The target was the IrrE N-terminal-like domain-containing protein.

Target sequence: MMETFTTSNAMYNNDLLIYICNLIEDHHLSYILSRLEDRHFRSRYLPKQKTIIINTNWWNPPEIPFMAAHELGHYINGDKGVMYYDHTYKWQEHRAFNRNDDAFKEDQADLYGLDLIWNYASSQGYTCEDPGEFMLQFGIPERLKKVVAQKFESNNDLLF

Starting minibinder sequence: MIDKEELLEALAELVHLLNPSSDDPRPVTIEVDAEGVTIRTPSGSFDFSPEDALKLARELLKR

Predicted starting complex, target first:
Amino acid sequence: MMETFTTSNAMYNNDLLIYICNLIEDHHLSYILSRLEDRHFRSRYLPKQKTIIINTNWWNPPEIPFMAAHELGHYINGDKGVMYYDHTYKWQEHRAFNRNDDAFKEDQADLYGLDLIWNYASSQGYTCEDPGEFMLQFGIPERLKKVVAQKFESNNDLLF
Amino acid sequence: MIDKEELLEALAELVHLLNPSSDDPRPVTIEVDAEGVTIRTPSGSFDFSPEDALKLARELLKR
């Protein structure tokens, strides 16, 4: 299976990355994990090759599993063309009316990635009620802070 | 010294070429680091130096 992703100094949740890569395979997509790339080489989804390229040399290692989930989101959302991981868009500024805007597509891929990791955390028995602690533990990027807080508020019932 | 961008582009094309079209295929996946390239296929896992992987990709993509 994929238990040998990295033997080096991994600064990210390896079990989460393995989980996401298995989901990528379940969708009949290939992936390339590369540590040779520049620290700012943007992970990407290649629709024609049906392949996701994940930069495991990313300058912010805890974010690596989220980047993989984000790129899978582009496939799930049916985005056409090559989509590069964009960590610079401000979520609120780009979600307006233009559904074909790249910023909107990036926001939707972020929401997919967050939902995927949220469900993974739940499946692992995660019970912390602090949104900041969740984001730190699972590598959720800061731009999603408000969205995460809202998910915690929506799920802050007694579960029956 | 290898051209990292050429290697990555070649590997992406190689993945596309090697993915089986049979009814129940597992996709080809690749891991790349400074020590080498590991290509995982339904028939097995193969390890290459970065130089050998680029050479292989060039040969298979040549027409």
């Amino acid at each position: 299976m994929m238990e040998t992703f990295t033997t080096s100094n991994a600064m990210y949740n390896n079990d989460l990355l393995i989980y996401i890569c298995n989901l990528i395979e379940d969708h009949h997509l290939s992936y390339i994990l590369s540590r040779l790339e520049d620290r700012h080489f943007r992970s990407r989804y290649l629709p024609k090759q049906k392949t996701i390229i994940i930069n495991t040399n990313w300058w912010n290692p805890p974010e690596i599993p989220f980047m993989a989930a984000h790129e899978l989101g582009h496939y799930i959302n049916g985005d056409k063309g090559v989509m590069y991981y964009d960590h610079t868009y401000k979520w609120q500024e780009h979600r307006a009316f233009n559904r074909n805007d790249d910023a909107f597509k990036e926001d939707q891929a972020d929401l997919y990635g967050l939902d995927l990791i949220w469900n993974y955390a739940s499946s692992q028995g995660y019970t912390c009620e602090d949104p900041g602690e969740f984001m730190l533990q699972f590598g959720i990027p800061e731009r999603l802070k408000k969205v995460v807080a809202q998910k915690f508020e929506s799920n802050n019932d007694l579960l029956f | 010294m290898i051209d990292k961008e050429e290697l990555l582009e070649a590997l992406a094309e190689l993945v596309h070429l090697l993915n089986p079209s049979s009814d129940d295929p597992r996709p080809v996946t690749i891991e790349v680091d400074a020590e080498g390239v590991t290509i995982r296929t339904p028939s097995g896992s193969f390890d290459f130096s970065p130089e050998d992987a680029l050479k292989l990709a060039r040969e298979l993509l040549k027409r």

All structures and effects on binding described here came from computational prediction, and none was measured in a laboratory.

In the first step, given p.Val15Gln and p.Arg40Tyr in the binder, predicted binding dropped sharply. Val15, on the binder's first helix, had grazed target Ser30 and Thr51, while Arg40, on its second strand, had formed a salt bridge with target Glu25. Tyrosine cannot supply that charge, but the variant could not be placed reliably, so the cause stayed unclear. The starting design remained the parent, the best design so far.

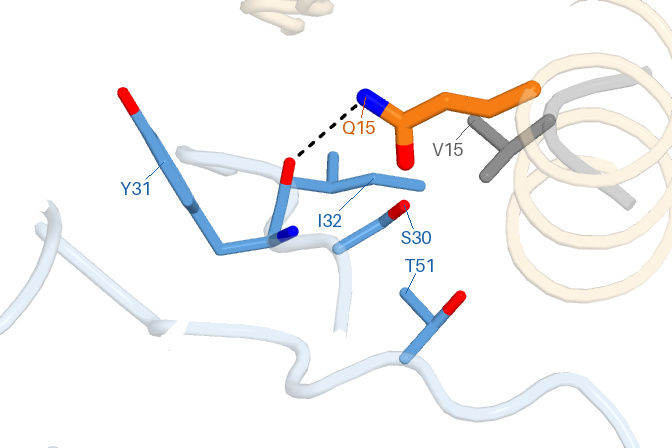
Binder p.Val15Gln near target Ser30 and Thr51, with the old side chain gray, the new one orange and target residues blue. Here and below, any dashes link polar atoms that lie close in one sampled model; the text counts only contacts that most of the models share.

The combination of p.Met1Gln, p.Val15Leu and p.Thr29Ser was predicted to bind far more weakly than the parent. Binder Met1 had made no lasting contact, whereas Thr29, on the first strand, had rested against target Glu25 and Tyr31. Serine removed a methyl group there and leucine enlarged position 15, but no dependable pose emerged to show which mattered.

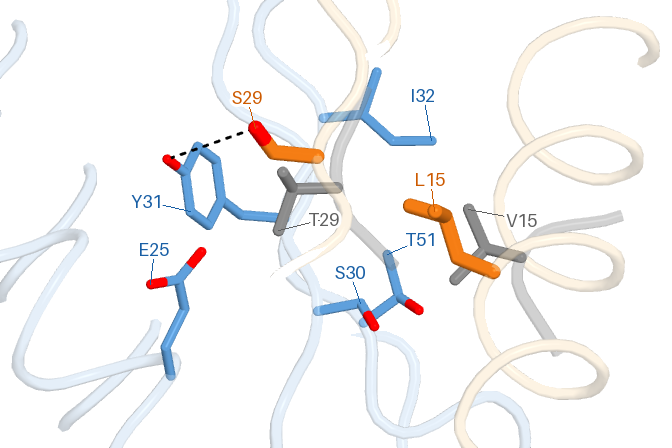
Binder p.Val15Leu and p.Thr29Ser near target Glu25, Ser30 and Tyr31.

Swapping in p.Leu8Met, p.Pro25Arg and p.Arg26Ile left a much weaker predicted binder. On the binder's helix, Met8 kept leucine's contacts with target Phe41 and Ile53 but traded Glu37 for Ser34 and Leu36. In the binder's loop, Arg25 leaned on target His28 and Ile26 found no steady partner. Binder Asn19 lost its hydrogen bond to target Ser30, and binder Pro27 left target Glu25 and Leu29, suggesting an unsettled loop.

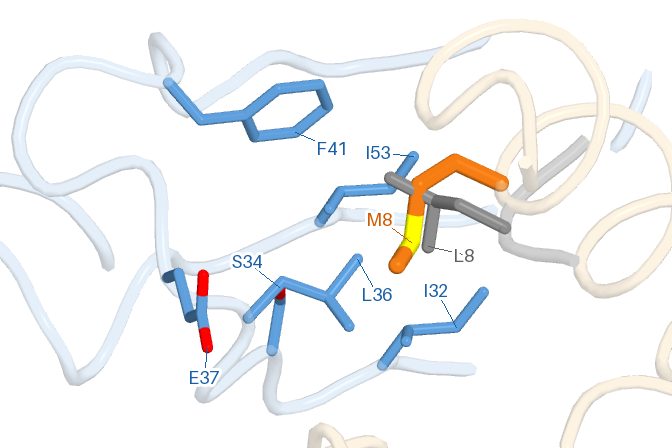
Binder p.Leu8Met among target Ser34, Leu36, Phe41 and Ile53.

With p.Val15Leu and p.Thr29Phe, the modelled grip was far worse. Both added bulk, one beside target Ser30 and Thr51, the other beside target Glu25 and Tyr31. The resulting complex was too uncertain for its contacts to explain the loss.

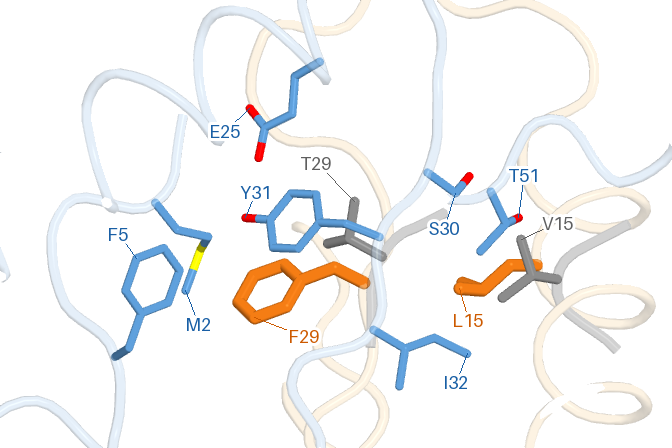
Binder p.Thr29Phe and p.Val15Leu near target Phe5, Ser30 and Tyr31.

Predicted binding rose given p.Lys4Pro, p.Val28Ala and p.Arg40Asn, and this variant became the parent. Binder Lys4 had hydrogen-bonded to the backbone of target Leu36; proline, often tolerated at the start of a helix, laid its nonpolar ring against that residue instead. Binder Ala28 kept the backbone hydrogen bond to target Ser30, while Asn40 gave up the salt bridge to target Glu25, which was evidently dispensable here. Binder Glu9 and Val15 also gained contact with target Trp91 and Thr51, respectively. No single substitution could be credited.

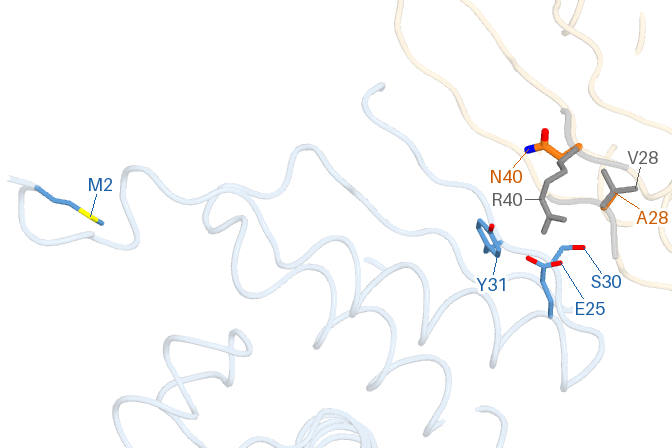
Binder p.Val28Ala and p.Arg40Asn near target Glu25, Ser30 and Tyr31.

Against the new parent, p.Asn19Arg, p.Asp24Tyr and p.Ala28Ser gave far weaker computed binding. In the binder's loop, Arg19 exchanged asparagine's hydrogen bond to target Ser30 for bonds to the target backbone at His28, Gln49 and Lys50. Binder Tyr24 lost a faint contact with target His28, and binder Ser28 preserved its backbone bond. Some helix contacts appeared, but binder Leu8 left target Ile32 and binder Glu9 left target Trp91. New hydrogen bonds were no guarantee of improvement.

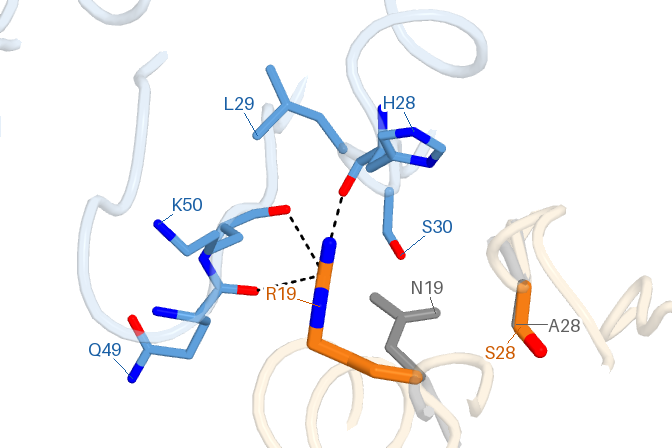
Binder p.Asn19Arg and p.Ala28Ser near target His28, Ser30, Gln49 and Lys50.

Introducing p.His16Lys, p.Pro27Arg and p.Thr29Phe produced a stronger predicted binder, and all three were carried forward. Binder Lys16 stayed against target Gln49 and added a hydrogen bond to the backbone of target Lys48. Binder Arg27 stayed against target Glu25 and His28 and bonded to the backbone of target Leu29. Both long side chains suit reaching for carbonyl oxygens. Binder Phe29 lay against target Met2 and Tyr31, good company for an aromatic ring. It had earlier fared badly alongside p.Val15Leu, so that loss probably reflected its companion or its background.

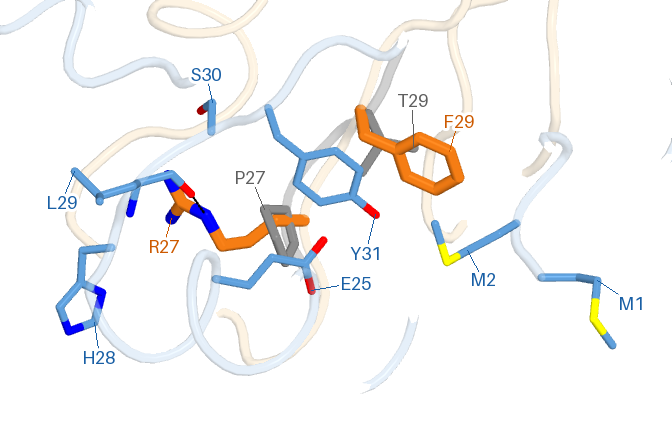
Binder p.Pro27Arg and p.Thr29Phe near target Met2, Leu29 and Tyr31, with the old binder laid onto the new pose.

With p.Pro25Gly and p.Ala34Arg, the binder was expected to grip better, and it became the parent. Neither loop position changed its contacts: 25 still had no steady partner, and 34 only brushed target Leu36. Elsewhere, salt bridges formed from binder Glu5 to target Arg44 and from binder Arg26 to target Glu25. The benefit may have been indirect, perhaps through a more flexible loop.

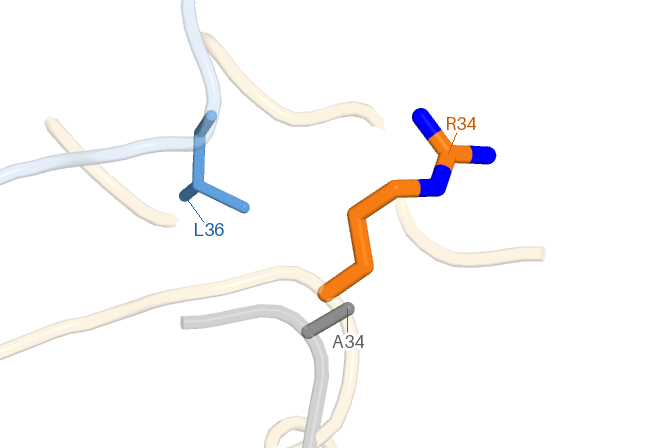
Binder p.Ala34Arg beside target Leu36.

Computed binding fell steeply given p.Pro4Leu, p.Glu5His and p.Phe29Leu. In the parent, Pro4 had met target Leu36, Glu5 had paired with target Arg44, and Phe29 had settled against target Phe5 and Tyr31. Losing a negative charge and an aromatic ring plausibly hurt, though there was no trustworthy pose to confirm it.

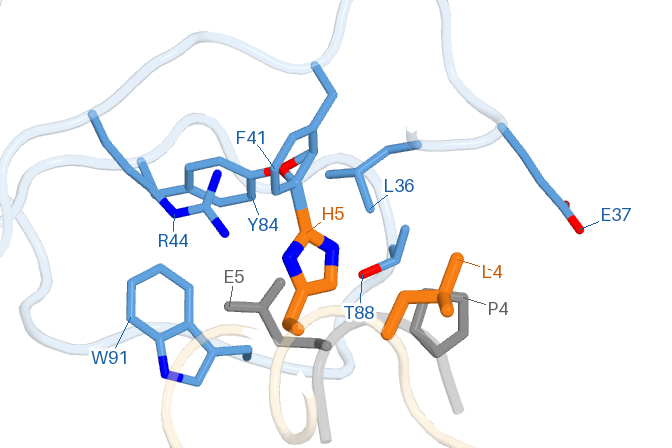
Binder p.Glu5His and p.Pro4Leu near target Leu36, Arg44 and Trp91.

Relative to the parent, p.Lys16Gln, p.Ile30Met and p.Val32Asp gave much weaker predicted binding. Binder Ile30 and Val32 had paired backbone to backbone with target Tyr31, Leu33 and Arg35, as neighbouring strands do in a sheet, while covering target Ile32, Ser34 and Leu36. Aspartate is a poor strand former and costly to bury, a possible explanation that the uncertain placement left untested.

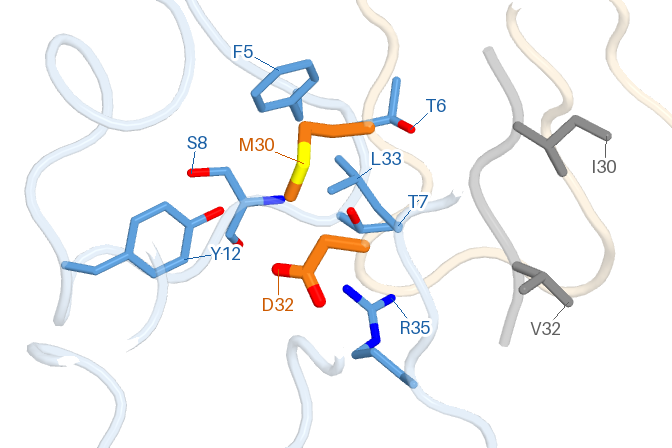
Binder p.Val32Asp and p.Ile30Met near target Phe5, Leu33 and Arg35, with the variant laid onto the parent's pose.

Swapping in p.Ala12Tyr, p.Asp24Phe and p.Ile30Leu left a far weaker binder in the prediction. Binder Ala12 had sat against target Gln49, Ile30 had covered target Ile32, and Asp24 had lacked a stable partner. Tyrosine might have crowded the helix face, and leucine lacks the beta branching that favors strands, but no reliable complex was available to check either idea.

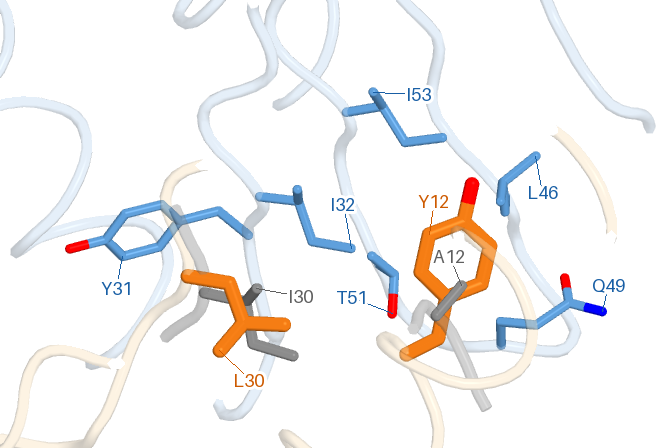
Binder p.Ala12Tyr and p.Ile30Leu near target Ile32, Gln49 and Thr51.

With p.Leu7Met, p.Leu8Glu and p.Lys16Tyr, the predicted grip was about the same, and the parent was retained. Binder Met7 kept contact with target Leu36. Binder Glu8 gained a hydrogen bond to target Ser34 and a salt bridge to target Arg44, but sat near the like charge of target Glu37. Binder Tyr16 rested on target Gln49 and Lys50 without lysine's backbone bond. Gains and costs may have cancelled.

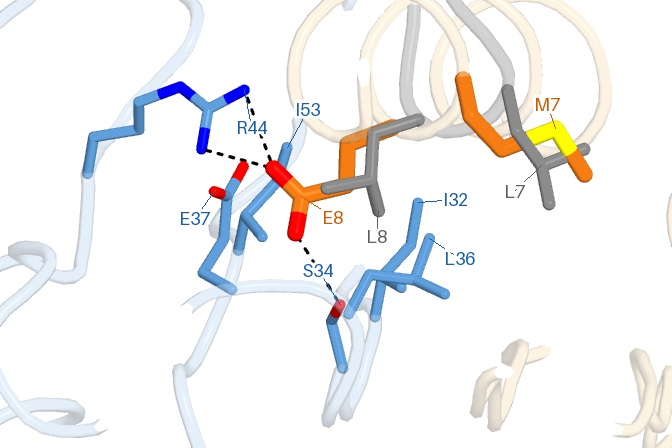
Binder p.Leu8Glu and p.Leu7Met near target Ser34, Leu36, Glu37 and Arg44.

Given p.Leu7Pro, p.Lys16Gly and p.Ile30Phe, modelled binding dropped greatly. Binder Phe30 preserved the strand pairing and the contact with target Ile32, but Gly16 lost its hold on target Lys48 and Gln49. Binder positions 4, 7 and 8 all came away from target Leu36. Proline and glycine both tend to destabilize a helix interior, which could account for this retreat.

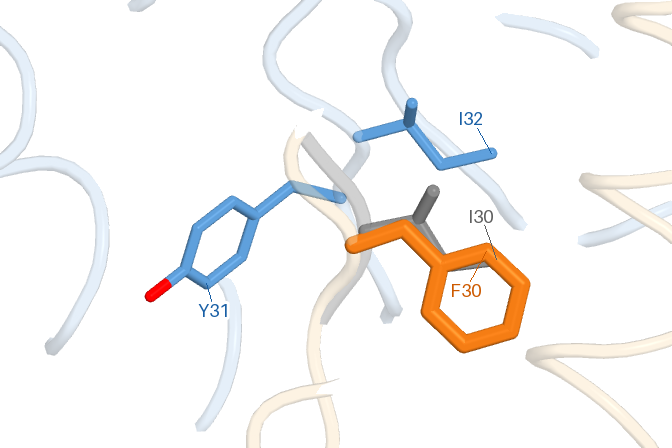
Binder p.Ile30Phe beside target Tyr31 and Ile32.

The step combining p.Asp23Pro, p.Phe29Ser and p.Arg34Glu was computed to bind far more weakly than the parent. Binder Pro23 lost a glancing contact with target His28, and Ser29 reached target Tyr31 but no longer target Phe5. Binder Glu34 gained a salt bridge to target Arg35 and pressed against target Leu36, while binder Leu7 and Leu8 left that residue. The new charge pair apparently could not compensate.

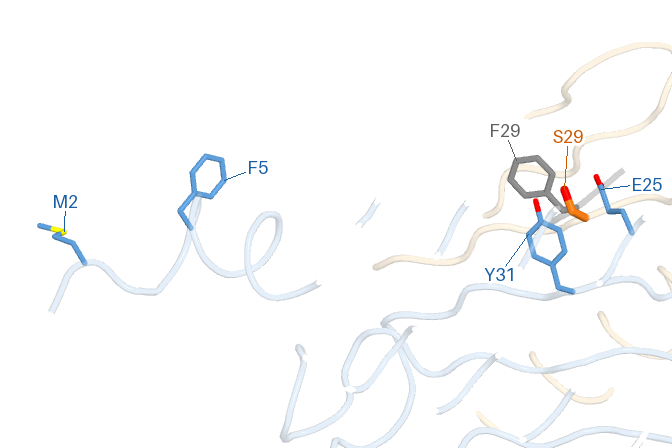
Binder p.Phe29Ser near target Phe5 and Tyr31.

Introducing p.Val15Leu, p.Arg27Pro and p.Phe29Thr made a weaker predicted binder. Binder Leu15 touched target Ser30 and Ile32, as valine had. The other two substitutions restored starting residues, giving up the hydrogen bond to target Leu29 and the contact with target Phe5. Binder Glu5 also lost its salt bridge to target Arg44, so several losses may have contributed.

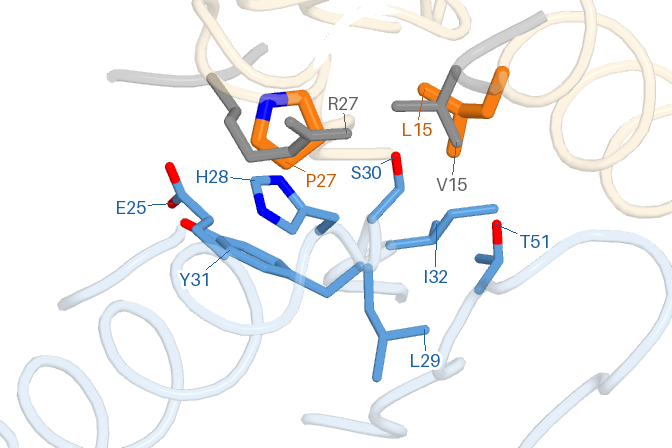
Binder p.Arg27Pro and p.Val15Leu near target Glu25, Leu29, Ser30 and Ile32.

With p.Pro20Lys and p.Phe29Ser, the expected grip was worse. Binder loop position 20 had no persistent contact before or after. Binder Ser29 hydrogen-bonded to target Tyr31 but lost target Phe5, and the salt bridges to target Glu25 and Arg44 disappeared. This suggested that a small polar group could not replace the ring, although removing the loop proline might also have mattered.

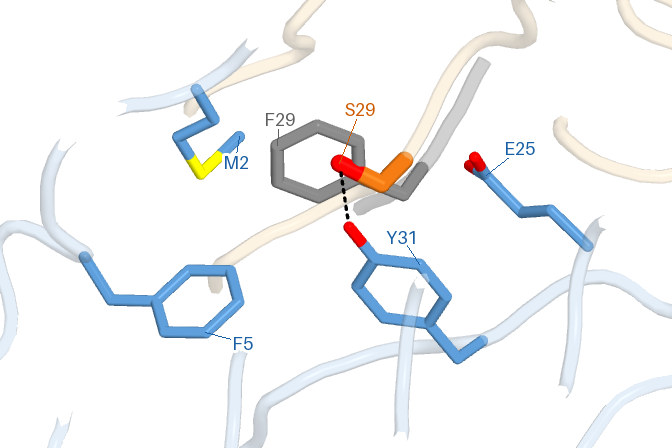
Binder p.Phe29Ser among target Met2, Phe5, Glu25 and Tyr31.

Predicted binding declined given p.Phe29Ser, p.Val32Ala and p.Arg34Gln. Binder Ser29 again missed target Phe5. Binder Ala32 kept its backbone bonds but no longer reached target Ser34, and Gln34, like arginine, merely skimmed target Leu36. Smaller side chains on the strand seemed to cost useful packing even with the pairing intact.

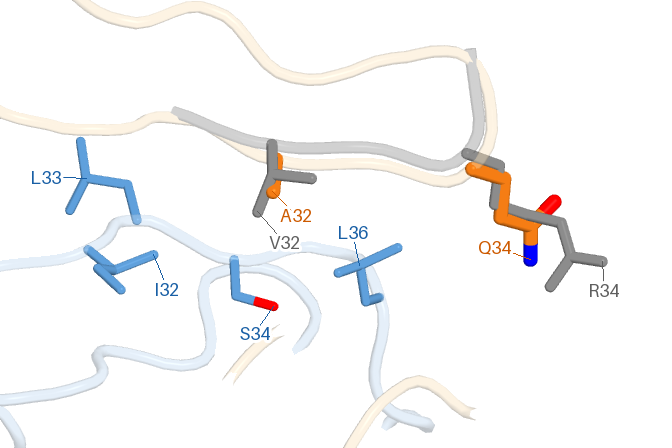
Binder p.Val32Ala and p.Arg34Gln near target Leu33, Ser34 and Leu36.

Compared with the parent, p.Val15Thr, p.Asn19Thr and p.Val32Leu gave far weaker modelled binding. Binder Thr15 added a hydrogen bond to target Thr51, while Thr19 lost the one to target Ser30. Binder Leu32 kept valine's contacts, yet binder Leu7 and Leu8 withdrew from target Leu36, possibly displaced by the larger side chain.

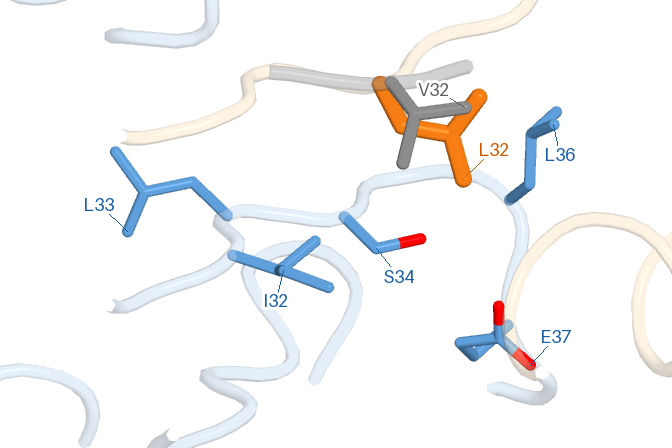
Binder p.Val32Leu near target Ser34, Leu36 and Glu37.

Swapping in p.Glu9Ile, p.Val15Gln and p.Glu31Asn left a weaker predicted binder. On the binder's helix, Ile9 lost target Trp91 and Gln15 lost target Ile32. Binder Glu31 had hydrogen-bonded to the side chains and backbone of target Thr6 and Thr7, whereas the shorter, neutral asparagine touched only target Leu33. The backbone bond between binder Ile30 and target Tyr31 also vanished, suggesting a loosened strand.

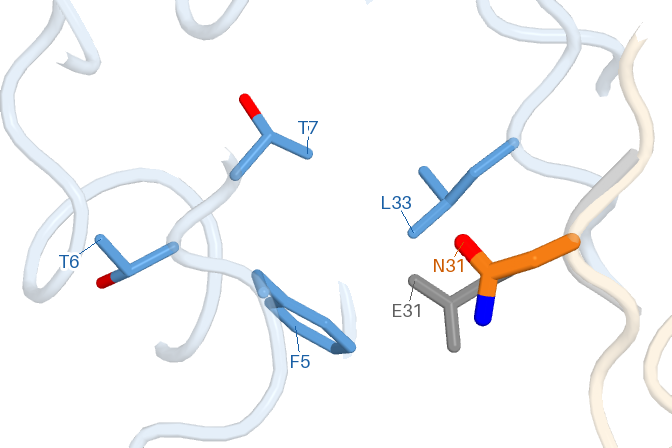
Binder p.Glu31Asn near target Phe5, Thr6, Thr7 and Leu33.

The best design overall carried p.Lys4Pro, p.His16Lys, p.Pro25Gly, p.Pro27Arg, p.Val28Ala, p.Thr29Phe, p.Ala34Arg and p.Arg40Asn. It was predicted to bind far better than the start, with a confidently modelled interface.

Final sequence: MIDPEELLEALAELVKLLNPSSDDGRRAFIEVDREGVTINTPSGSFDFSPEDALKLARELLKR

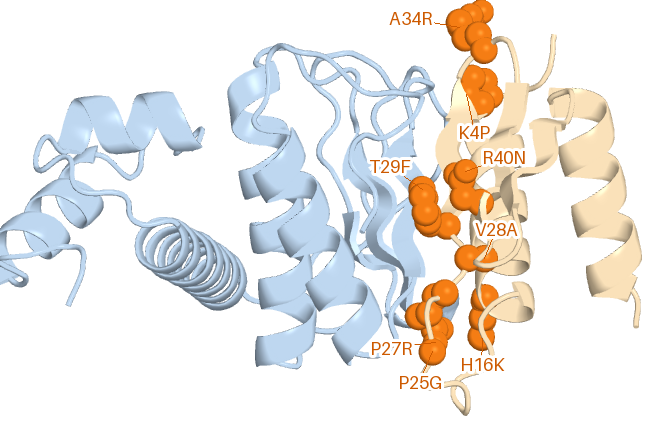
The final complex, with the target pale blue, the binder pale orange and side chains that differ from the start as orange spheres.

The predictions favored a binder strand paired with target residues 31 to 35. On that binder strand they preferred beta-branched, nonpolar Ile30 and Val32, an aromatic Phe29 against target Phe5 and Tyr31, and Glu31 reaching target Thr6 and Thr7. On the binder's helix they favored Pro4, Leu7 and Leu8 around target Leu36, acidic Glu5 opposite target Arg44, and compact Ala12 and Val15. Binder Lys16, Asn19 and Arg27 supplied hydrogen bonds, although positions 7, 8 and 16 tolerated one joint replacement.

Because substitutions always came in groups, these preferences remained inferences. The predictions disfavored designs that shrank binder Phe29, replaced binder Val15, Asn19, Ile30 or Val32, or put proline and glycine within the helix, even when a new hydrogen bond or salt bridge appeared in exchange.